Designing a minibinder against a PadR family regulator

The target is a PadR family transcriptional regulator from a Candidatus Bathyarchaeota archaeon.

Target sequence: MGDAVWNSISQSFKDGLLELIILRLVNDGPSQTAKKSELTKQLAKKAGIWLSEFQVLVILKRLEKHGMLKRIPNSQIFGITAHGKEEIYDRVSQMERFIGYVKEGSP

Starting binder: MEEIDKEFVEILLDLLEDLVDEYEAGNFDATAEEVEDIVEELKEYDDELIKLARKYAKKLLKMVKKKGYDAEELRELIREFREEVEAQ

Computed backbone of the complex, before any changes:
């Protein structure tokens, strides 16, 4: 896939992919929580995605505003909500259908 | 960076409020580090509202480093920022 095509894909799609990865990392964390600094490291190590801690924090707060995460008071630790878990399942299911279609032309 | 939307500025205000909560809990060094990171990161934006946010974050950083302010004094600063944003 050419760089021009990837760059023309909307920022909201790229942001949605980052949201999904972060939700998954939080859900897989201890007690279904994750610290901002650990998420930044995990994104680099597991996904090859290099973001500043600020960029990660902005995504975490956006997910919290939308009800998918909840910040533990007086900390930089975020826990996943029931809605966040549903979003992982729903988004993965939608992506599997789209990938299936692209690869085979039929879900 | 893409265009600044209203949600991004709202997130910045929320982040600063969270940091005041962390300061109130006594996590002074962690708070100072985080506010300093925000000040540095906001340098990358060429937007008048973000420049305003950086101005307030710099003021907040100075207050946090001195450690002589109570949390309500820090919240007053954030209220001033919010009022200025709303006046735009």
């Amino acid at each position: 896939m050419g760089d021009a095509v990837w760059n023309s894909i909307s920022q909201s799609f790229k942001d949605g992919l980052l949201e999904l990865i972060i939700l998954r990392l939080v859900n897989d964390g201890p007690s279904q929580t994750a610290k901002k600094s650990e998420l930044t490291k995990q994104l680099a190590k597991k996904a090859g995605i290099w973001l500043s801690e600020f960029q990660v924090l902005v995504i975490l707060k956006r997910l919290e505003k939308h009800g998918m995460l909840k910040r533990i008071p007086n900390s930089q630790i975020f826990g996943i909500t029931a809605h966040g878990k549903e979003e992982i399942y729903d988004r993965v299911s939608q992506m599997e259908r789209f990938i299936g279609y692209v690869k085979e032309g039929s879900p | 960076m893409e265009e600044i939307d209203k949600e991004f500025v709202e997130i910045l205000l929320d982040l600063l409020e969270d940091l005041v909560d962390e300061y109130e809990a006594g996590n002074f060094d962690a708070t100072a580090e985080e506010v300093e990171d925000i000040v540095e990161e906001l340098k990358e934006y060429d937007d008048e509202l973000i420049k305003l946010a950086r101005k307030y974050a710099k003021k907040l950083l100075k207050m946090v480093k001195k450690k002589g302010y109570d949390a309500e004094e820090l919240r007053e600063l954030i209220r001033e920022f919010r009022e200025e944003v709303e006046a735009q």

Every structure and outcome here comes from computation rather than from measurement.

In the starting design, our first baseline, binder Glu41 on helix 2 hydrogen-bonds to target Ser52 and rests against target Phe54. What happens with isoleucine in place of Glu41?

Result: Predicted affinity falls sharply, and the baseline stays. Ile41 still touches target Phe54, but its hydrocarbon side chain cannot hydrogen-bond to Ser52, which probably accounts for some of the loss.

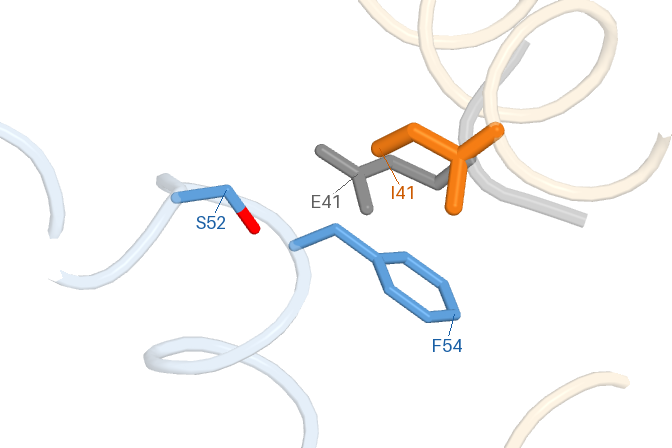
Isoleucine (orange) in place of binder Glu41 (gray), with target Ser52 and Phe54 (blue). Here and below, any dashes link polar atoms that lie close in one sampled model; only those that persist from model to model count as bonds in the text.

On helix 1, binder Phe8 lies against target Val58, and binder Asp21 forms a salt bridge with target Arg71. What do you expect from isoleucine in place of Phe8 and asparagine in place of Asp21?

Result: This mutant is far less likely to bind, by the model, and has no reliable placement on the target. Losing the ring, the charge or both could be responsible.

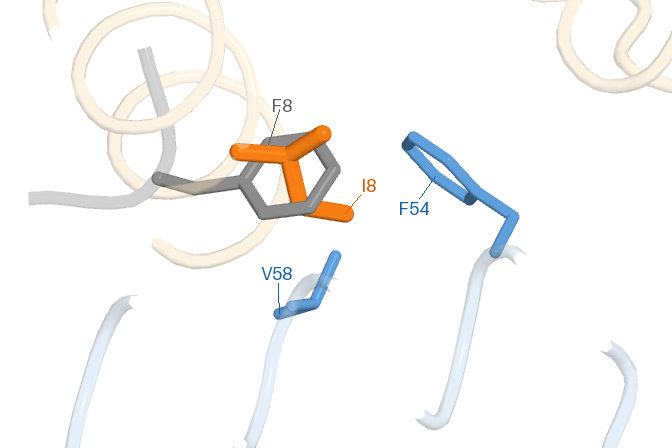
Isoleucine in place of binder Phe8, with target Phe54 and Val58.

Binder Glu7, on helix 1, makes a salt bridge to target Arg62 and a hydrogen bond to target His66. How does tryptophan in place of Glu7 fare?

Result: The edit is predicted to be severely damaging, leaving the binder's position uncertain. A bulky, uncharged ring may be a poor match for these polar partners.

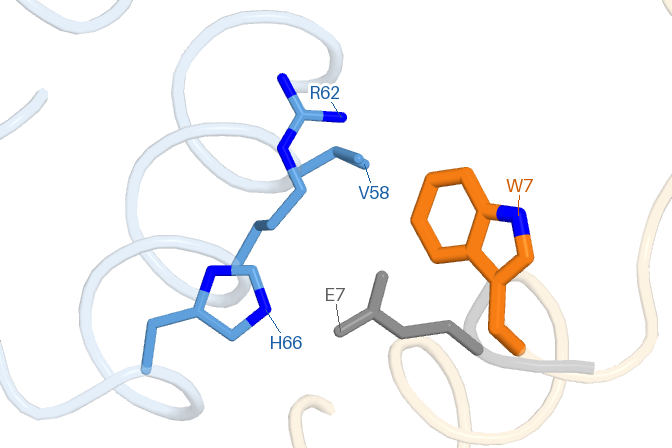
Tryptophan in place of binder Glu7, with target Val58, Arg62 and His66.

Along the same helix, binder Leu12 touches target Phe54. Binder Asp18 pairs with target Lys61 and Arg71, leaning on the latter, close to the target's acidic Glu64. What about phenylalanine in place of Leu12 and glutamate in place of Asp18?

Result: Predicted affinity decreases. Glu18 keeps both salt bridges, but Phe12 finds no steady partner and the binder shifts, losing contacts with target Leu57, Arg62 and His66 while gaining others. Either larger side chain might disturb the fit.

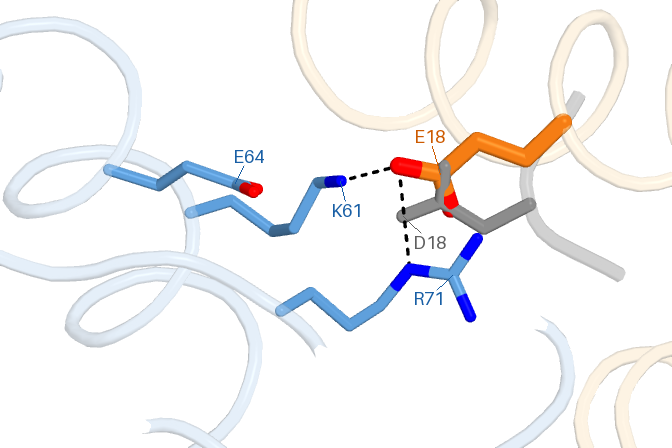
Glutamate in place of binder Asp18, with target Lys61, Glu64 and Arg71.

Binder Asn27 sits in a loop without steady target contact, while binder Ile38 on helix 2 touches target Phe54. What follows from lysine in place of Asn27 and methionine in place of Ile38?

Result: Predicted affinity rises, and this mutant becomes the baseline. Lys27 hydrogen-bonds to the backbone of target Asn74, Met38 stays against Phe54, and binder Glu22 gains a hydrogen bond to target Gln76. Reaching this target loop plausibly helps, though methionine's flexibility may contribute too.

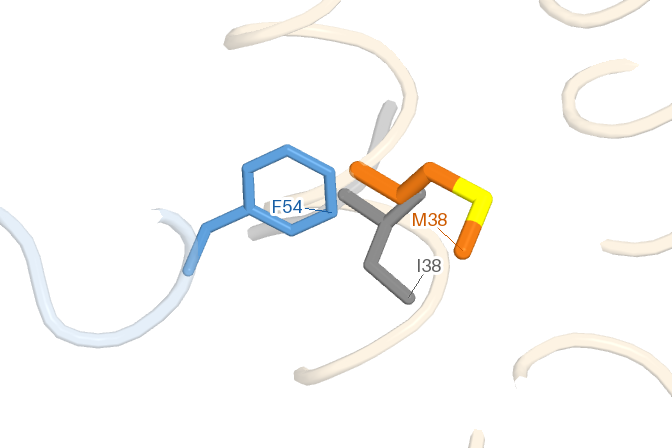
Methionine in place of binder Ile38, with target Phe54.

Binder Ile11, on helix 1, nestles against target Val58 and Arg62. What would phenylalanine in place of Ile11 do?

Result: By the model, the mutant is much less likely to bind, and no trustworthy arrangement of the complex emerges. The space beside the target helix may be too tight for a rigid ring.

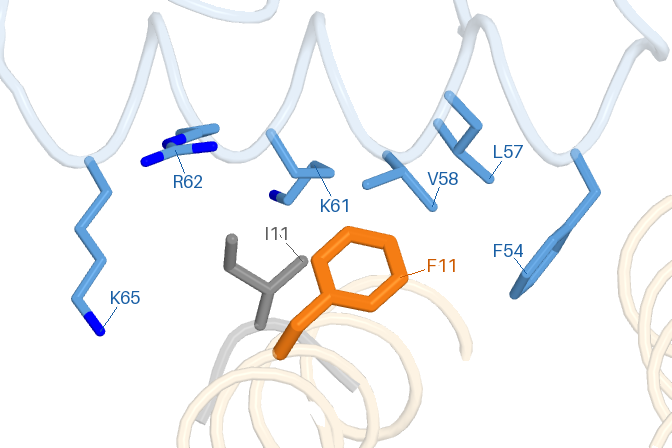
Phenylalanine in place of binder Ile11, with target residues including Val58, Lys61 and Arg62.

Binder Glu41 still hydrogen-bonds to target Ser52 and touches target Phe54. How does the baseline respond to leucine in place of Glu41?

Result: Predicted affinity falls steeply. Like isoleucine, leucine preserves the Phe54 contact and gives up the hydrogen bond, suggesting that hydrophobic contact alone is insufficient here.

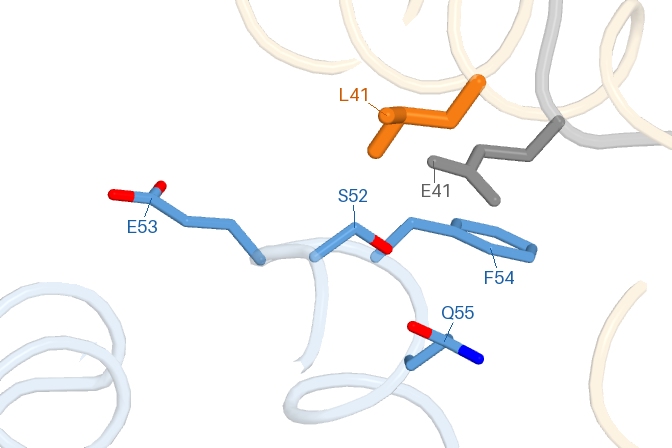
Leucine in place of binder Glu41, with target Ser52, Glu53, Phe54 and Gln55.

Binder Leu15, midway along helix 1, contacts target Leu57 and Lys61. What comes of isoleucine in place of Leu15?

Result: The edit is predicted to be advantageous and joins the baseline. Ile15 keeps both contacts and also reaches target Val58. Branching closer to the backbone seems to fit this patch more closely without adding bulk.

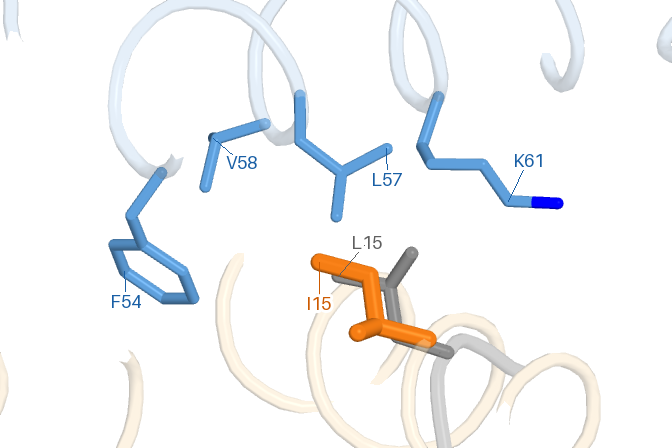
Isoleucine in place of binder Leu15, with target Phe54, Leu57, Val58 and Lys61.

Binder Ile15 now touches target Leu57, Val58 and Lys61, and binder Leu42 on helix 2 meets target Phe54. What about valine in place of Ile15 and phenylalanine in place of Leu42?

Result: Predicted affinity decreases, so neither edit is kept. Phe42 still meets target Phe54, but Val15 retains only Lys61, and the binder shifts. Valine may be too short to span the patch, although the new ring could also move the binder.

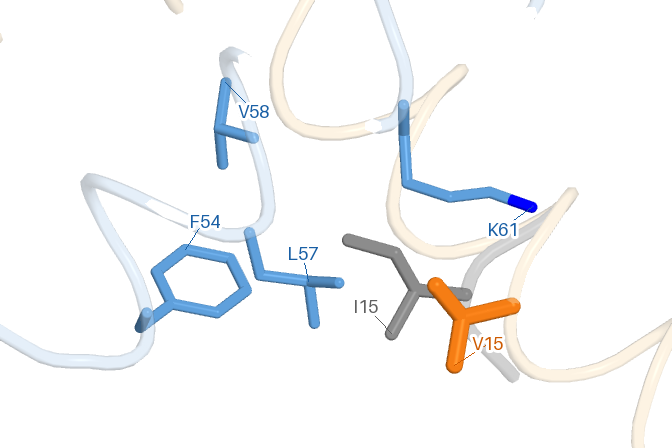
Valine in place of binder Ile15, with target Phe54, Leu57, Val58 and Lys61.

Late in helix 1, binder Asp21 now only grazes target Arg71 and Asn74, while binder Glu22 hydrogen-bonds to target Gln76. What happens with glutamate in place of Asp21 and methionine in place of Glu22?

Result: Predicted affinity increases, and both edits enter the baseline. Glu21 forms a salt bridge with target Arg71, lies against Asn74 and hydrogen-bonds to its backbone. Met22 settles against target Asn74 and Gln76. The longer acid and the flexible nonpolar chain appear to suit this region, though their contributions cannot be separated.

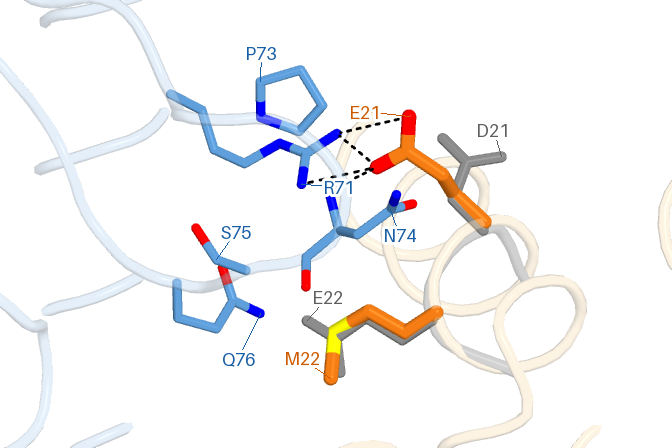
Glutamate in place of binder Asp21 and methionine in place of Glu22, with target Arg71, Pro73, Asn74, Ser75 and Gln76.

Neither binder Asp5 on helix 1 nor binder Ala30 on helix 2 steadily touches the target. What do you expect from threonine in place of Asp5 and glutamate in place of Ala30?

Result: The pair is predicted to be tolerated, and the baseline stays. Neither new residue engages the target, which probably explains the similar outcome. Elsewhere, binder Leu12 gains contact with target Phe54, and binder Glu7 loses its salt bridge to target Arg62.

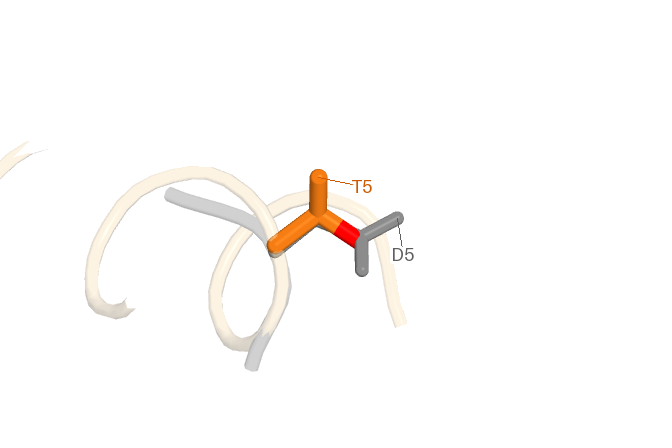
Threonine in place of binder Asp5, with no target residue near enough to draw.

Binder Glu21 engages target Arg71 and Asn74. Binder Glu34, on helix 2, pairs with target Lys36 and touches target Gln76. How do arginine in place of Glu21 and arginine in place of Glu34 fare?

Result: A large fall in predicted affinity follows. Arg21 has no steady partner, and Arg34 puts a positive charge beside target Lys36. Trading salt bridges for repulsion is the likely cause, with neither edit isolated.

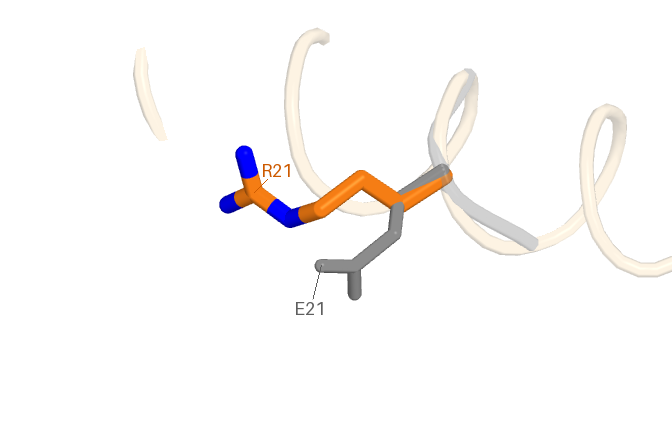
Arginine in place of binder Glu21, with the old binder overlaid on the new pose and no target residue near enough to draw.

Binder Ile11 rests on target Val58 and Arg62, and binder Glu34 contacts target Lys36 and Gln76. What about threonine in place of Ile11 and aspartate in place of Glu34?

Result: Predicted affinity is about unchanged, and the baseline stays. Thr11, branched like isoleucine, holds on to target Val58 alone. Asp34 keeps the salt bridge to target Lys36 and hydrogen-bonds to Gln76, but sits near the target's acidic Glu53. Gains and losses may cancel.

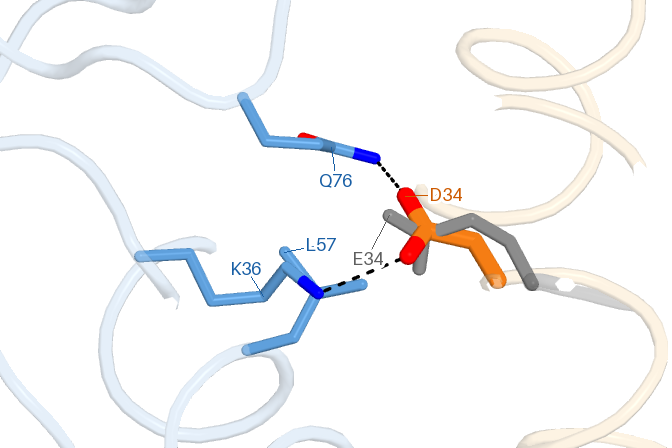
Aspartate in place of binder Glu34, with target Lys36, Leu57 and Gln76.

On helix 1, binder Glu10 just brushes target Lys65, while binder Ile15 spans target Leu57, Val58 and Lys61. What follows from alanine in place of Glu10 and phenylalanine in place of Ile15?

Result: Together they are predicted to be very damaging. Ala10 makes no steady contact. Phe15 keeps target Leu57 but exchanges Val58 and Lys61 for Gln76, and binder Asp14 loses its salt bridge to target Lys65. The ring may be too large, though the lost acid could matter as well.

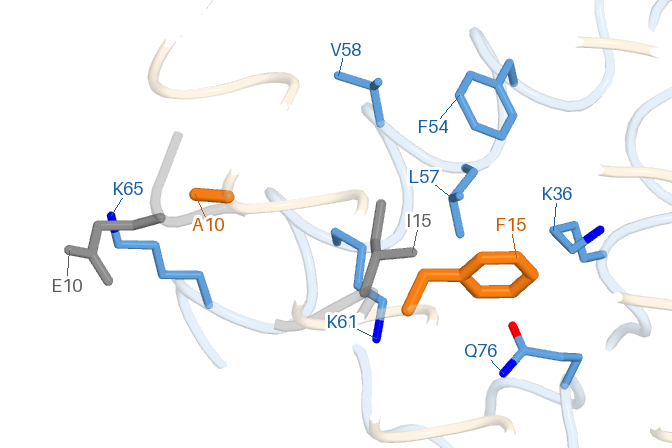
Alanine in place of binder Glu10 and phenylalanine in place of Ile15, with target residues including Leu57, Val58, Lys61, Lys65 and Gln76.

Binder Ile11 touches target Val58 and Arg62, and binder Asp18 bridges target Lys61 and Arg71. What would aspartate in place of Ile11 and tyrosine in place of Asp18 do?

Result: The model finds this mutant far less likely to bind and cannot place it with confidence. A charge against target Val58 could be costly, as could replacing a well-paired acid with a ring.

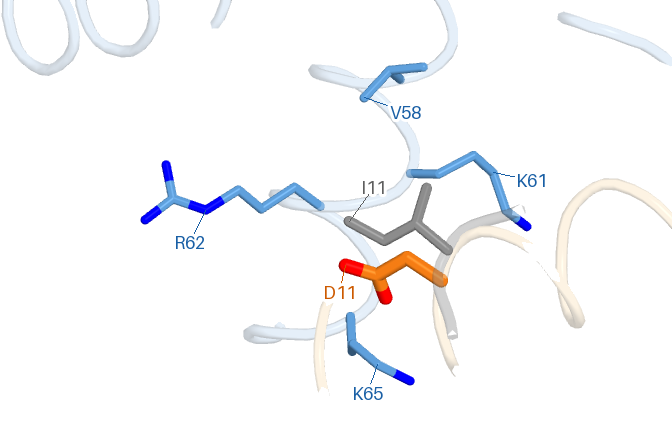
Aspartate in place of binder Ile11, overlaid on the baseline's pose, with target Val58, Lys61, Arg62 and Lys65.

Binder Asp18 has mixed surroundings, with salt bridges to target Lys61 and Arg71 but a like charge nearby in target Glu64. What happens with glutamine in place of Asp18?

Result: Predicted affinity falls. Gln18 hydrogen-bonds to target Lys61, Arg71 and Gln76 and still leans on Arg71. The salt bridges are apparently worth more than these neutral bonds and the relief from repulsion.

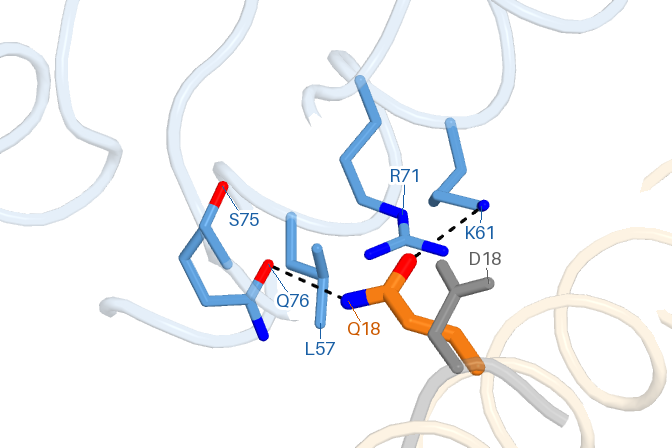
Glutamine in place of binder Asp18, with target residues including Lys61, Arg71 and Gln76.

Binder Glu41 and Leu42 both touch target Phe54, and Glu41 also hydrogen-bonds to target Ser52. What comes of glutamine in place of Glu41 and arginine in place of Leu42?

Result: Predicted affinity decreases greatly. Neither new residue holds a steady target contact. Glutamine can form hydrogen bonds, so perhaps the acid's charge matters, or perhaps arginine unsettles the packing around Phe54.

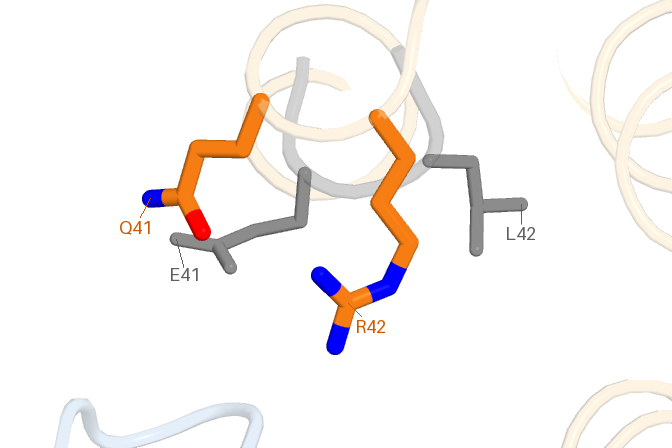
Glutamine in place of binder Glu41 and arginine in place of Leu42, with the old binder overlaid on the new pose and no target residue near enough to draw.

Binder Phe8 lies against target Val58. How does tyrosine in place of Phe8 fare?

Result: The edit is predicted to be tolerated but is not carried forward. Tyr8 keeps the Val58 contact, presumably because the ring is preserved. Binder Leu12 gains contact with target Phe54 as Leu42 loses it, and binder Glu41 picks up target Gln55.

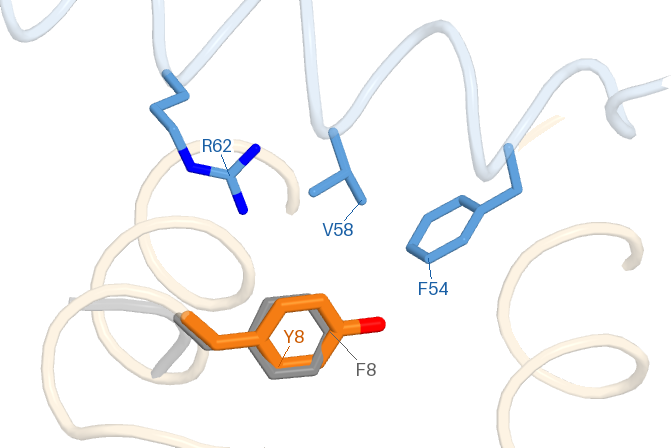
Tyrosine in place of binder Phe8, with target Phe54, Val58 and Arg62.

Binder Lys6 on helix 1 and binder Asp47 in a loop have no steady target partners. What about arginine in place of Lys6 and glutamate in place of Asp47?

Result: Predicted affinity holds roughly level, and the baseline stays. Both edits conserve charge and create no lasting contact, so the interface probably feels little difference.

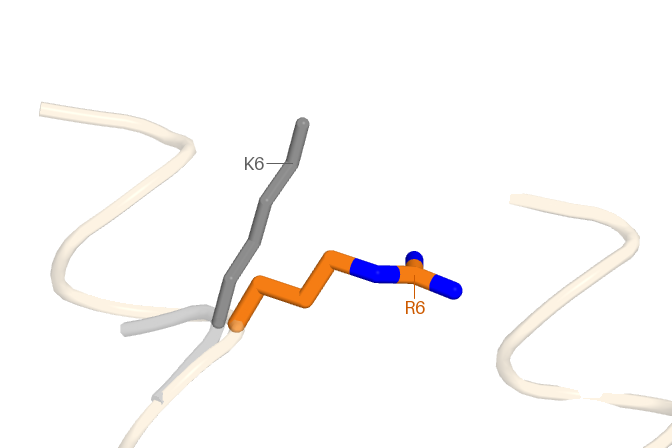
Arginine in place of binder Lys6, with no target residue near enough to draw.

The best design overall carries isoleucine in place of Leu15, glutamate in place of Asp21, methionine in place of Glu22, lysine in place of Asn27 and methionine in place of Ile38. By the model, it is far more likely to bind than the starting design, and its interface is confidently predicted.

Final binder: MEEIDKEFVEILLDILEDLVEMYEAGKFDATAEEVEDMVEELKEYDDELIKLARKYAKKLLKMVKKKGYDAEELRELIREFREEVEAQ

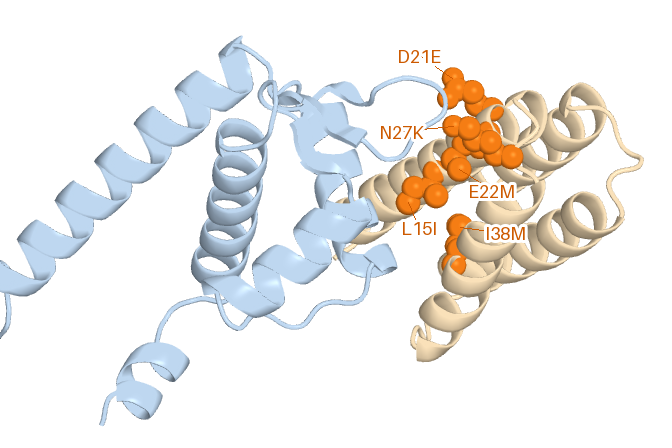
The final complex, with the target pale blue, the binder pale orange and side chains that differ from the start as orange spheres.

What, then, does this target want from a binder? The predictions favor closely fitted side chains at binder positions 8, 11 and 15, around target Val58. Position 8 accepts phenylalanine or tyrosine. Position 11 suits isoleucine, with threonine tolerated in a paired mutant, and isoleucine does best at 15. On helix 2, they favor nonpolar Met38 and Leu42 against target Phe54, alongside Glu41 with its hydrogen bond to target Ser52.

Around that center, the predictions favor binder acids facing the target's basic residues: Glu7 toward Arg62, Asp14 toward Lys65, Asp18 toward Lys61 and Arg71, Glu21 toward Arg71, and either acid at 34 toward Lys36. The case for Asp14 rests on its modelled contact, since it is never edited. They also favor reaching the target's Asn74 to Gln76 loop, as binder Glu21, Met22, Ala25 and Lys27 do.

The clearest things to avoid, judging by the predictions for single edits, are tryptophan at binder position 7, phenylalanine at 11, neutral glutamine at 18, and isoleucine or leucine at 41. Paired edits add less certain warnings against shrinking or enlarging Ile15, putting a charge at 11 or 42, and reversing the charges at 21 and 34.